# Reading the interface between a minibinder and a STAS domain

The surface covered by this binder, on a STAS domain-containing protein from Hamadaea, had two contrasting parts. Loops supplied a cluster of acidic side chains beside a tyrosine, and helices supplied a largely hydrophobic patch of methionine, isoleucine and valine.

Target sequence: MLTVEISGDAAVTRVALAGELDLDSKALLAQAVLEAPAKVVELDLAALTYCDSAGIGALVTAQREARDDGRALYLVNVGGMVQTILQVSGVLTELTRRA

Starting sequence of the 88-residue minibinder: SEEEEEEYIQGFKDFILEVLYLLYNKNNELDEEEREELKKYLKRVVRKAVKRLPNPKFEKLREILEKFLKGGLDFEEFEELIKKVFSQ

From the binder's first helix, F15 lay against target D52, S53, I56 and I85, and L22 met target V88. From its second helix, L38 and Y41 covered target M81, while R44, K48 and R52 formed salt bridges with the target's acidic E20, D22 and D24.

Every structure and binding outcome described here came from computational prediction, and none was measured. Each variant was compared with the parent sequence, meaning the best design up to that point.

## 1. E34R

The swap E34R was predicted to leave binding about the same. On the binder's second helix, glutamate had only grazed target M81, and arginine grazed M81 and T84. Such light contact probably made the charge reversal unimportant, and the swap was not kept.

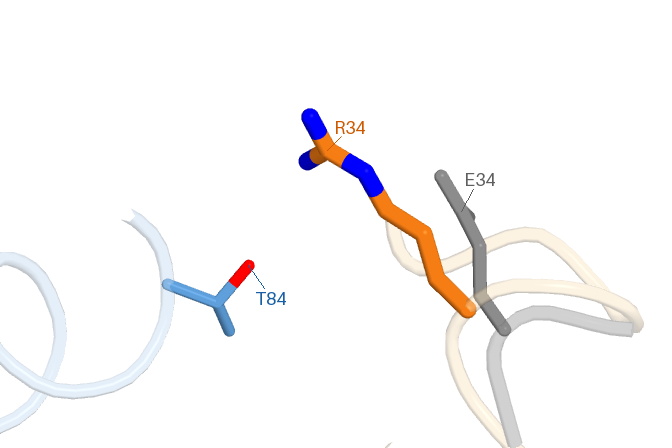
E34R near target T84, with the old side chain in gray, the new one in orange and the target in blue. In every panel, a dashed line is a polar contact in that particular model; only those that persist from model to model count as bonds in the text.

## 2. R52Y

With R52Y, the design was predicted to bind more tightly. The second-helix arginine had rested on target L23 and paired with D24. Tyrosine lay against both and hydrogen-bonded to target D22 and D24, while binder K51 gained a salt bridge to D24 and binder K48 settled against D22. A ring tipped with a hydroxyl plausibly suited this mix of leucine and carboxylates. The variant became the parent sequence.

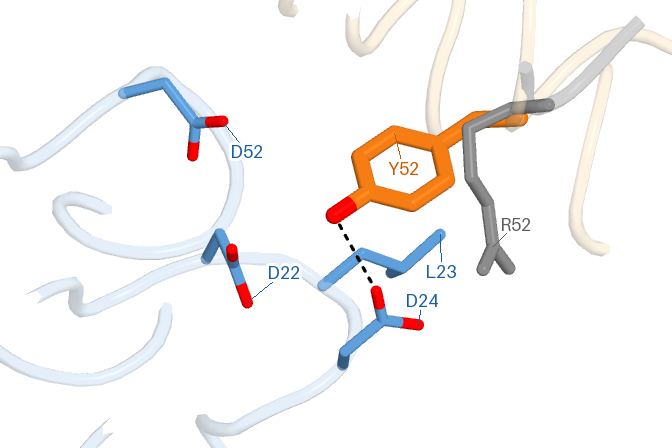
R52Y with target D22, L23, D24 and D52.

## 3. L65F

L65F was predicted to weaken binding greatly and was set aside. Neither side chain at this third-helix position made lasting contact with the target, yet binder Y52 lost its hydrogen bond to target D22. The larger ring may have shifted the helices in this particular sequence, but no direct contact explained the result.

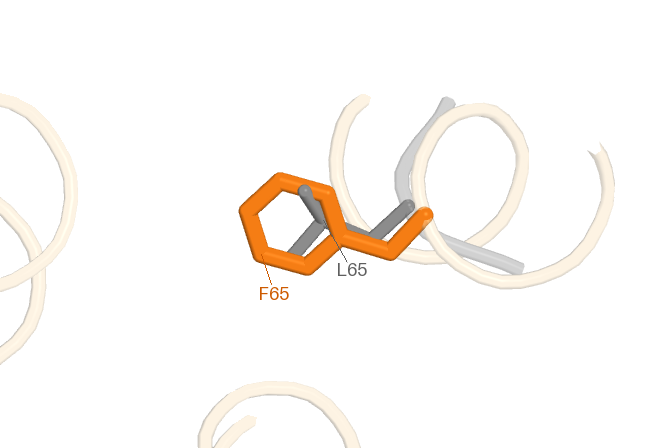
L65F, with no target residue near enough to draw.

## 4. E18K

The E18K variant was expected to be a stronger binder and became the parent sequence. Both side chains leaned on target V88 from the first helix, and binder K48 lost its packing against target D22, so the contacts did not account for the gain. A positive charge may have better complemented the acidic binding site from a distance.

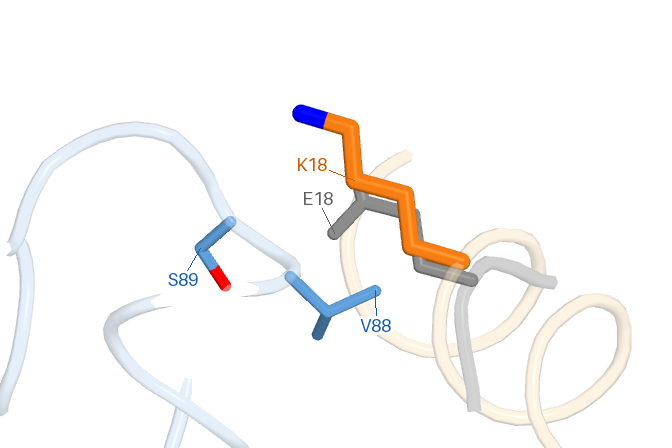
E18K beside target V88 and S89.

## 5. L22Y, K40E and L65F

Together, L22Y, K40E and L65F were predicted to strengthen binding, and all three were carried forward. At binder position 22, leucine had covered target V88, whereas the broader tyrosine also reached T84. Binder K18 eased away from V88, and binder positions 40 and 65 had no stable contact with the target.

No single swap could be credited. L65F had been expected to hurt on its own, which suggested that its effect depended on the surrounding sequence.

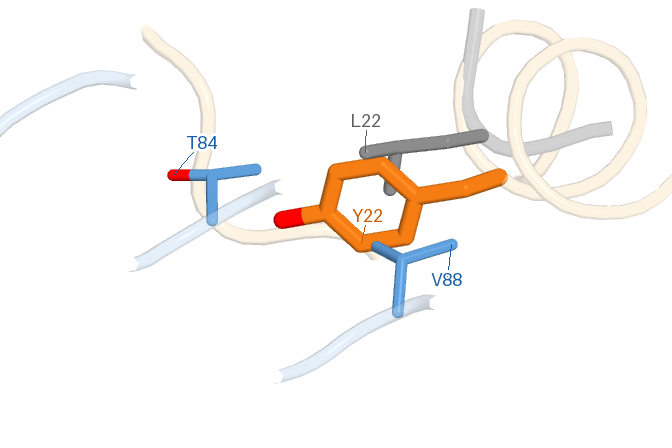
L22Y with target T84 and V88.

## 6. L38F

L38F was expected to hurt considerably, so leucine stayed. From the second helix it had nestled against target M81, whereas phenylalanine lay on target T84. Both side chains are hydrophobic, so shape was the likelier cause: the rigid ring apparently could not reproduce leucine's fit against the methionine.

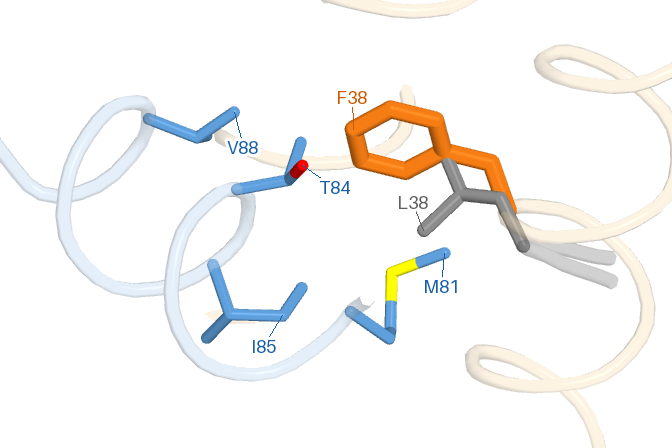
L38F among target M81, T84, I85 and V88.

## 7. G11S

The variant carrying G11S was predicted to bind much more weakly and was dropped. Glycine had scarcely met target S53, and serine hydrogen-bonded to it. Binder Y8 and F12 closed onto target L23 and D52, respectively, but binder Y52 lost its hydrogen bond to target D22. Even a small side chain here may have nudged the binder out of its preferred seating.

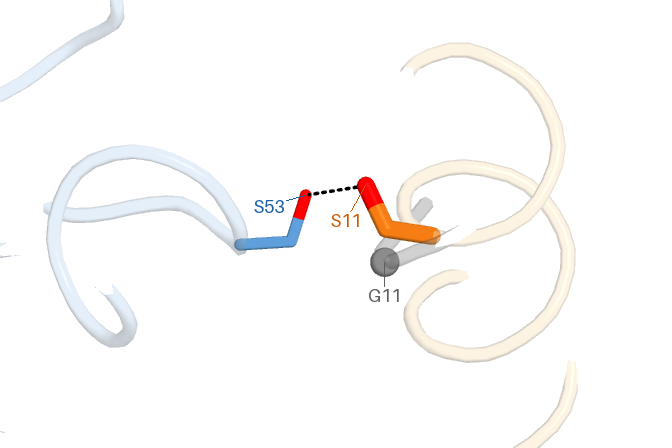
G11S next to target S53.

## 8. Y22R, K48F and Y52F

Combining Y22R, K48F and Y52F was predicted to weaken binding sharply, and none was retained. The binder docked differently. Its position 22 left target T84 and V88 for E20, D22 and Y50, while its position 48 made the opposite move. Binder F52 had no persistent contact. The acidic cluster seemingly drew in the relocated positive charge, although the swaps' effects could not be separated.

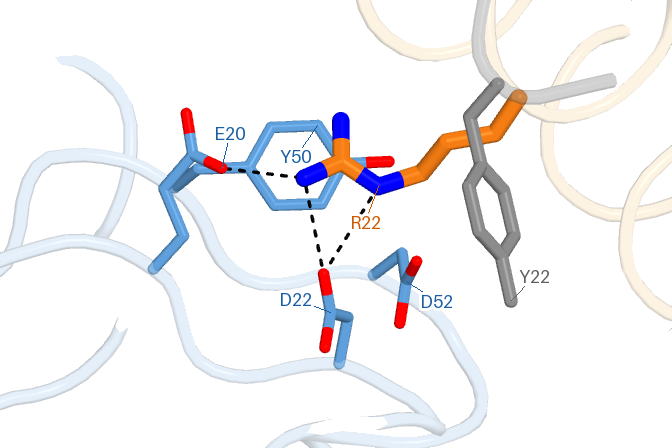
Y22R near target E20, D22, Y50 and D52, with the old binder laid onto the new pose.

## 9. Y24K, Y41W and P54K

Y24K, Y41W and P54K gave what was expected to be a far weaker binder, leaving the parent sequence unchanged. Tryptophan preserved the contacts of binder Y41, including its hydrogen bond to the target C51 backbone, and added packing on target C51 and D52. Binder positions 24 and 54 stayed off the interface, and binder Y52 lost its bond to target D22. Either the bulkier ring or effects of the lysines on the fold could have been responsible.

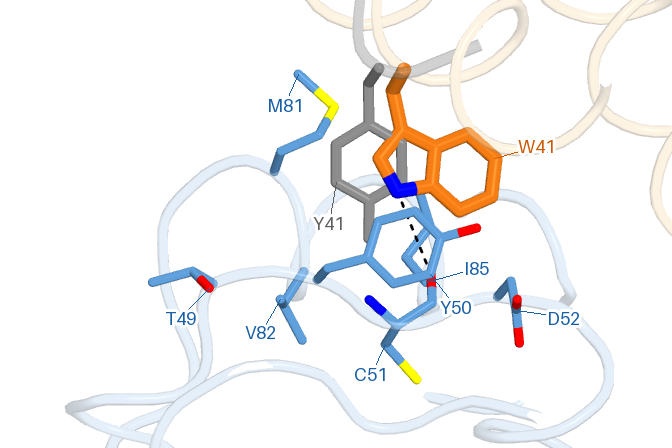
Y41W with target residues including Y50, C51, D52, M81 and I85.

## 10. F15W

Predicted binding hardly changed with F15W. Like phenylalanine, tryptophan sat against target D52, S53, I56 and I85, and it added a hydrogen bond to target S89. The site appeared to accept either aromatic ring, with no net benefit from the extra bond. Phenylalanine remained.

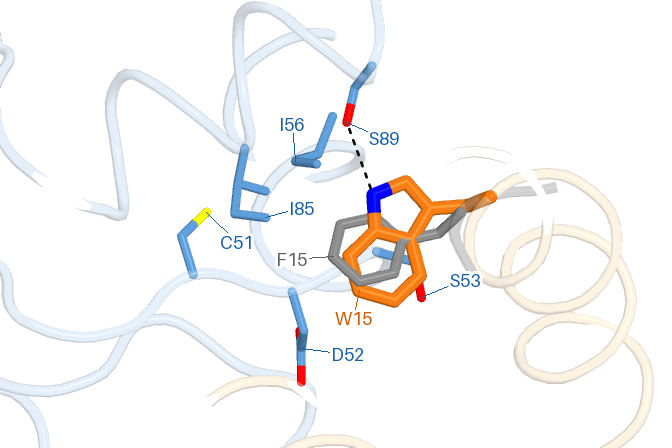
F15W among target C51, D52, S53, I56, I85 and S89.

## 11. Y8H

Y8H was expected to hurt and was not adopted. The first-helix tyrosine had skimmed target L23, S53 and A54. Histidine pressed on L23, and binder F12 met target D52. However, binder K51 lost its salt bridge to target D24, and binder Y52 lost its bond to D22 and its packing on D24. These losses at the acidic loop probably outweighed the gains.

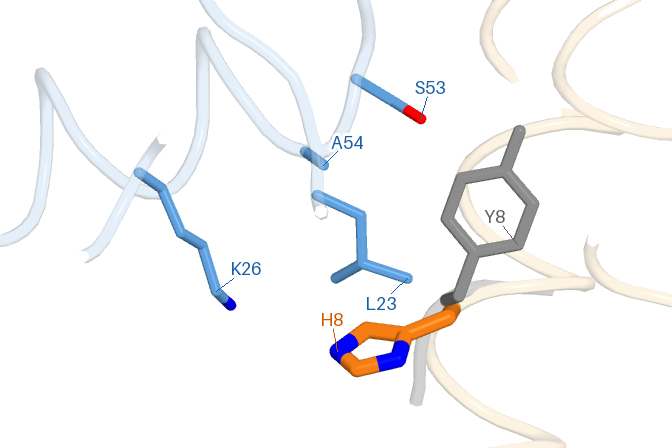
Y8H near target L23, K26, S53 and A54.

## 12. K48R

After K48R, the design was predicted to bind far more weakly, so lysine was kept. Arginine still formed salt bridges with target E20 and D22 and rested on Y50. Target D52, however, now met binder V45 instead of binder F15. The broader charged group may have shifted the fit, though the contacts explained little of so large an effect.

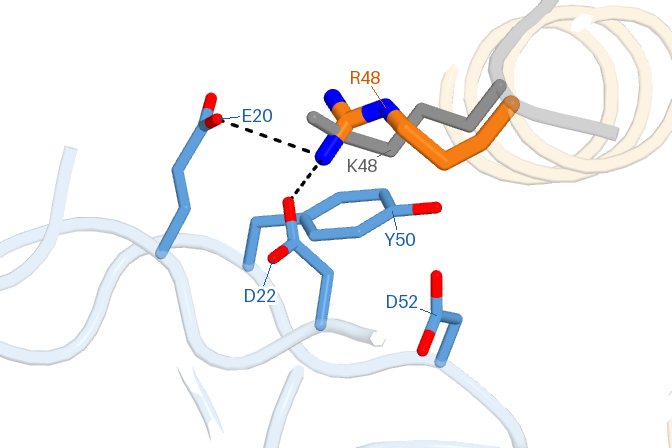
K48R with target E20, D22, Y50 and D52.

## 13. R44V

R44V was expected neither to help nor to hurt appreciably, and the parent sequence stood. Valine gave up the salt bridge to target E20 but still lay against target Y50. That bridge seemed dispensable, perhaps because binder K48 also paired with E20.

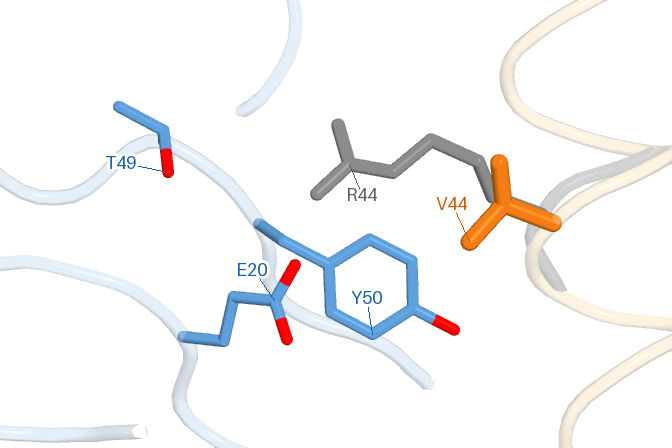
R44V beside target E20, T49 and Y50.

## 14. F15Q, K18N and E34K

As a group, F15Q, K18N and E34K were predicted to weaken binding substantially and were discarded. Glutamine hydrogen-bonded to the target S53 backbone but lost phenylalanine's hold on target I56 and I85. Asparagine bonded to the target V88 backbone, and lysine only brushed target M81 and T84. Binder Y52 also lost its bond to target D22. Uncovering the isoleucines was a plausible cost, but F15Q was not tested alone.

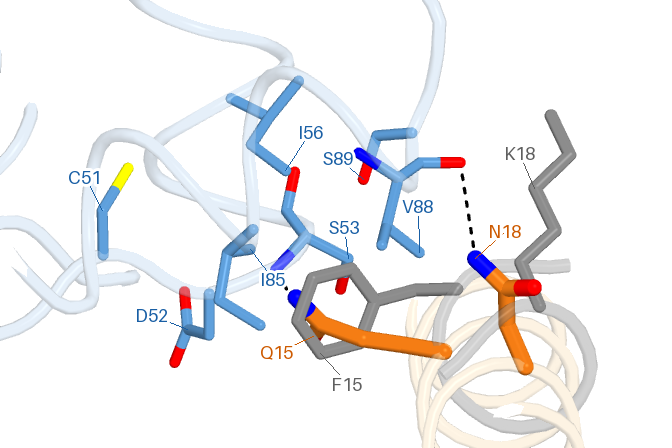
F15Q and K18N with target residues including S53, I56, I85 and V88.

## 15. K48F

The K48F variant was expected to be a much weaker binder and was passed over. Lysine had bridged target E20 and D22 while lying along Y50. Phenylalanine instead packed against target D22 and L23, and binder Y52 loosened its grip on the same loop. The uncharged ring probably left the carboxylates poorly compensated.

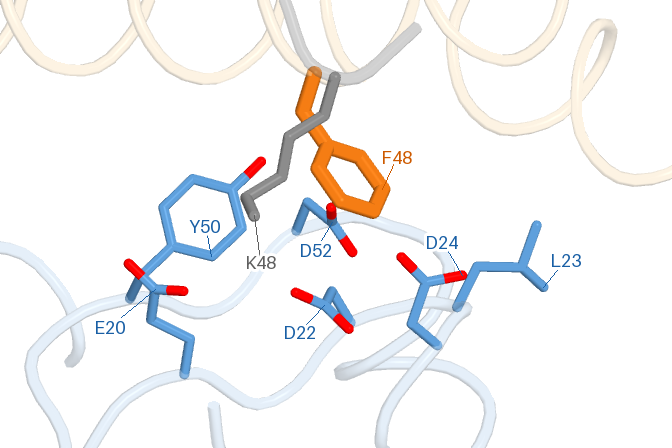
K48F among target E20, D22, L23, D24, Y50 and D52.

## 16. Y41F

Y41F was predicted to weaken binding markedly, and tyrosine stayed. Phenylalanine still covered target Y50, M81 and I85 and touched C51, but without a hydroxyl it could not hydrogen-bond to the C51 backbone. Binder Y52 lost its bond to target D22 as well. The hydroxyl likely helped hold the second helix in register.

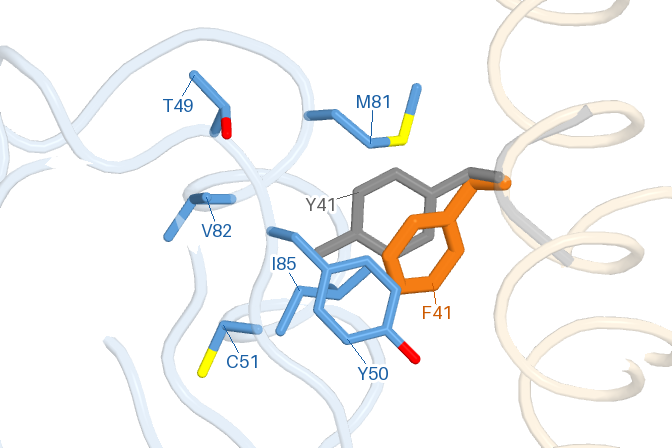
Y41F with target T49, Y50, C51, M81, V82 and I85.

## 17. E37D, R44Y and K48R

With E37D, R44Y and K48R, the binder was predicted to bind much more weakly, and no swap was carried forward. The shorter aspartate hardly reached target M81, which glutamate had lain against. Tyrosine replaced a salt bridge to target E20 with a hydrogen bond, arginine kept lysine's partners, and binder Y52 lost its bond to target D22. Given its outcome alone, K48R might have been enough to explain the decline.

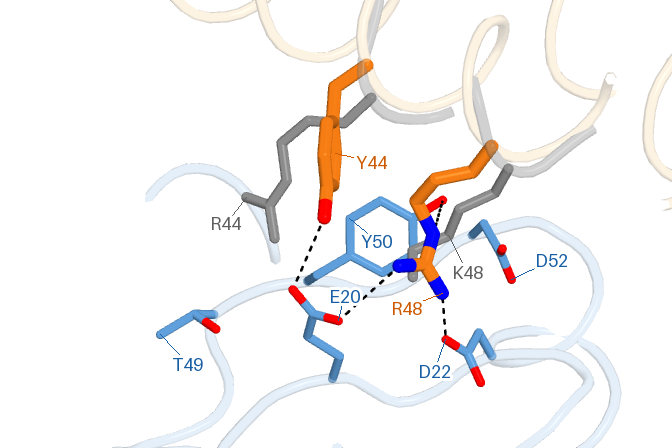
K48R and R44Y near target E20, D22, T49, Y50 and D52.

## 18. K18Q

K18Q was expected to hurt a great deal, so lysine remained. Both side chains made only glancing contact with target V88 and S89, and binder Y8 gained packing on target L23. The contacts offered no explanation, although the result agreed with a longer-range benefit from positive charge here.

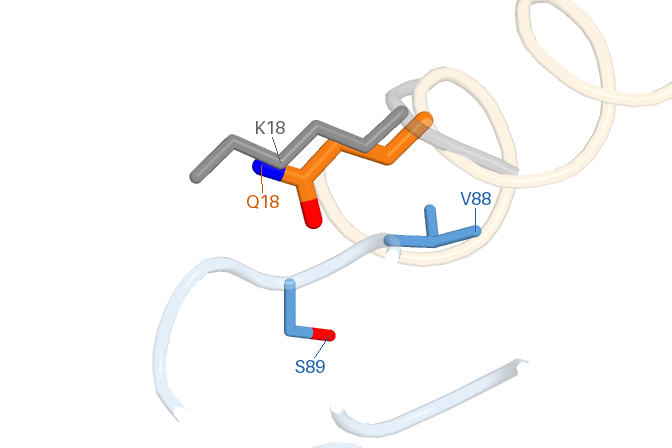
K18Q beside target V88 and S89.

## What the target favored

The best design overall was variant 5, which carried E18K, L22Y, K40E, R52Y and L65F. It was predicted to bind far more tightly than the starting design, with a confidently modelled interface.

Final sequence: SEEEEEEYIQGFKDFILKVLYYLYNKNNELDEEEREELKEYLKRVVRKAVKYLPNPKFEKLREIFEKFLKGGLDFEEFEELIKKVFSQ

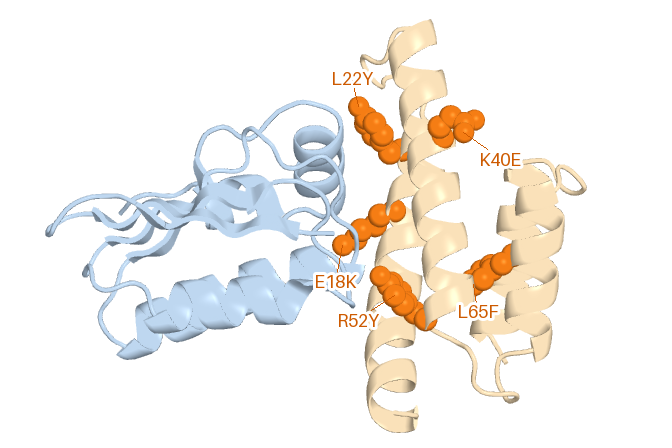
The final complex, with the target in pale blue, the binder in pale orange and side chains that differ from the start as orange spheres.

Over the target's hydrophobic patch, the predictions favored an aromatic ring at binder position 15, against target I56 and I85, and leucine at binder position 38, against target M81. Binder Y22 covered target T84 and V88, though its contribution was never isolated. Nearby, lysine was preferred at binder position 18 despite little direct contact.

Along the target's loops, the predictions favored tyrosines that both packed and hydrogen-bonded: binder Y41 at target Y50 and the C51 backbone, and binder Y52 at target D22, L23 and D24. Binder position 48 called for lysine facing target E20 and D22, whereas position 44 tolerated valine against target Y50.

The predictions argued against phenylalanine at binder positions 38, 41 and 48, arginine at 48, glutamine at 18, histidine at 8 and serine in place of G11. Many variants expected to be weaker binders gained new contacts while losing the hydrogen bond from binder Y52 to target D22. The favored design covered the hydrophobic patch while staying seated on the acidic loop.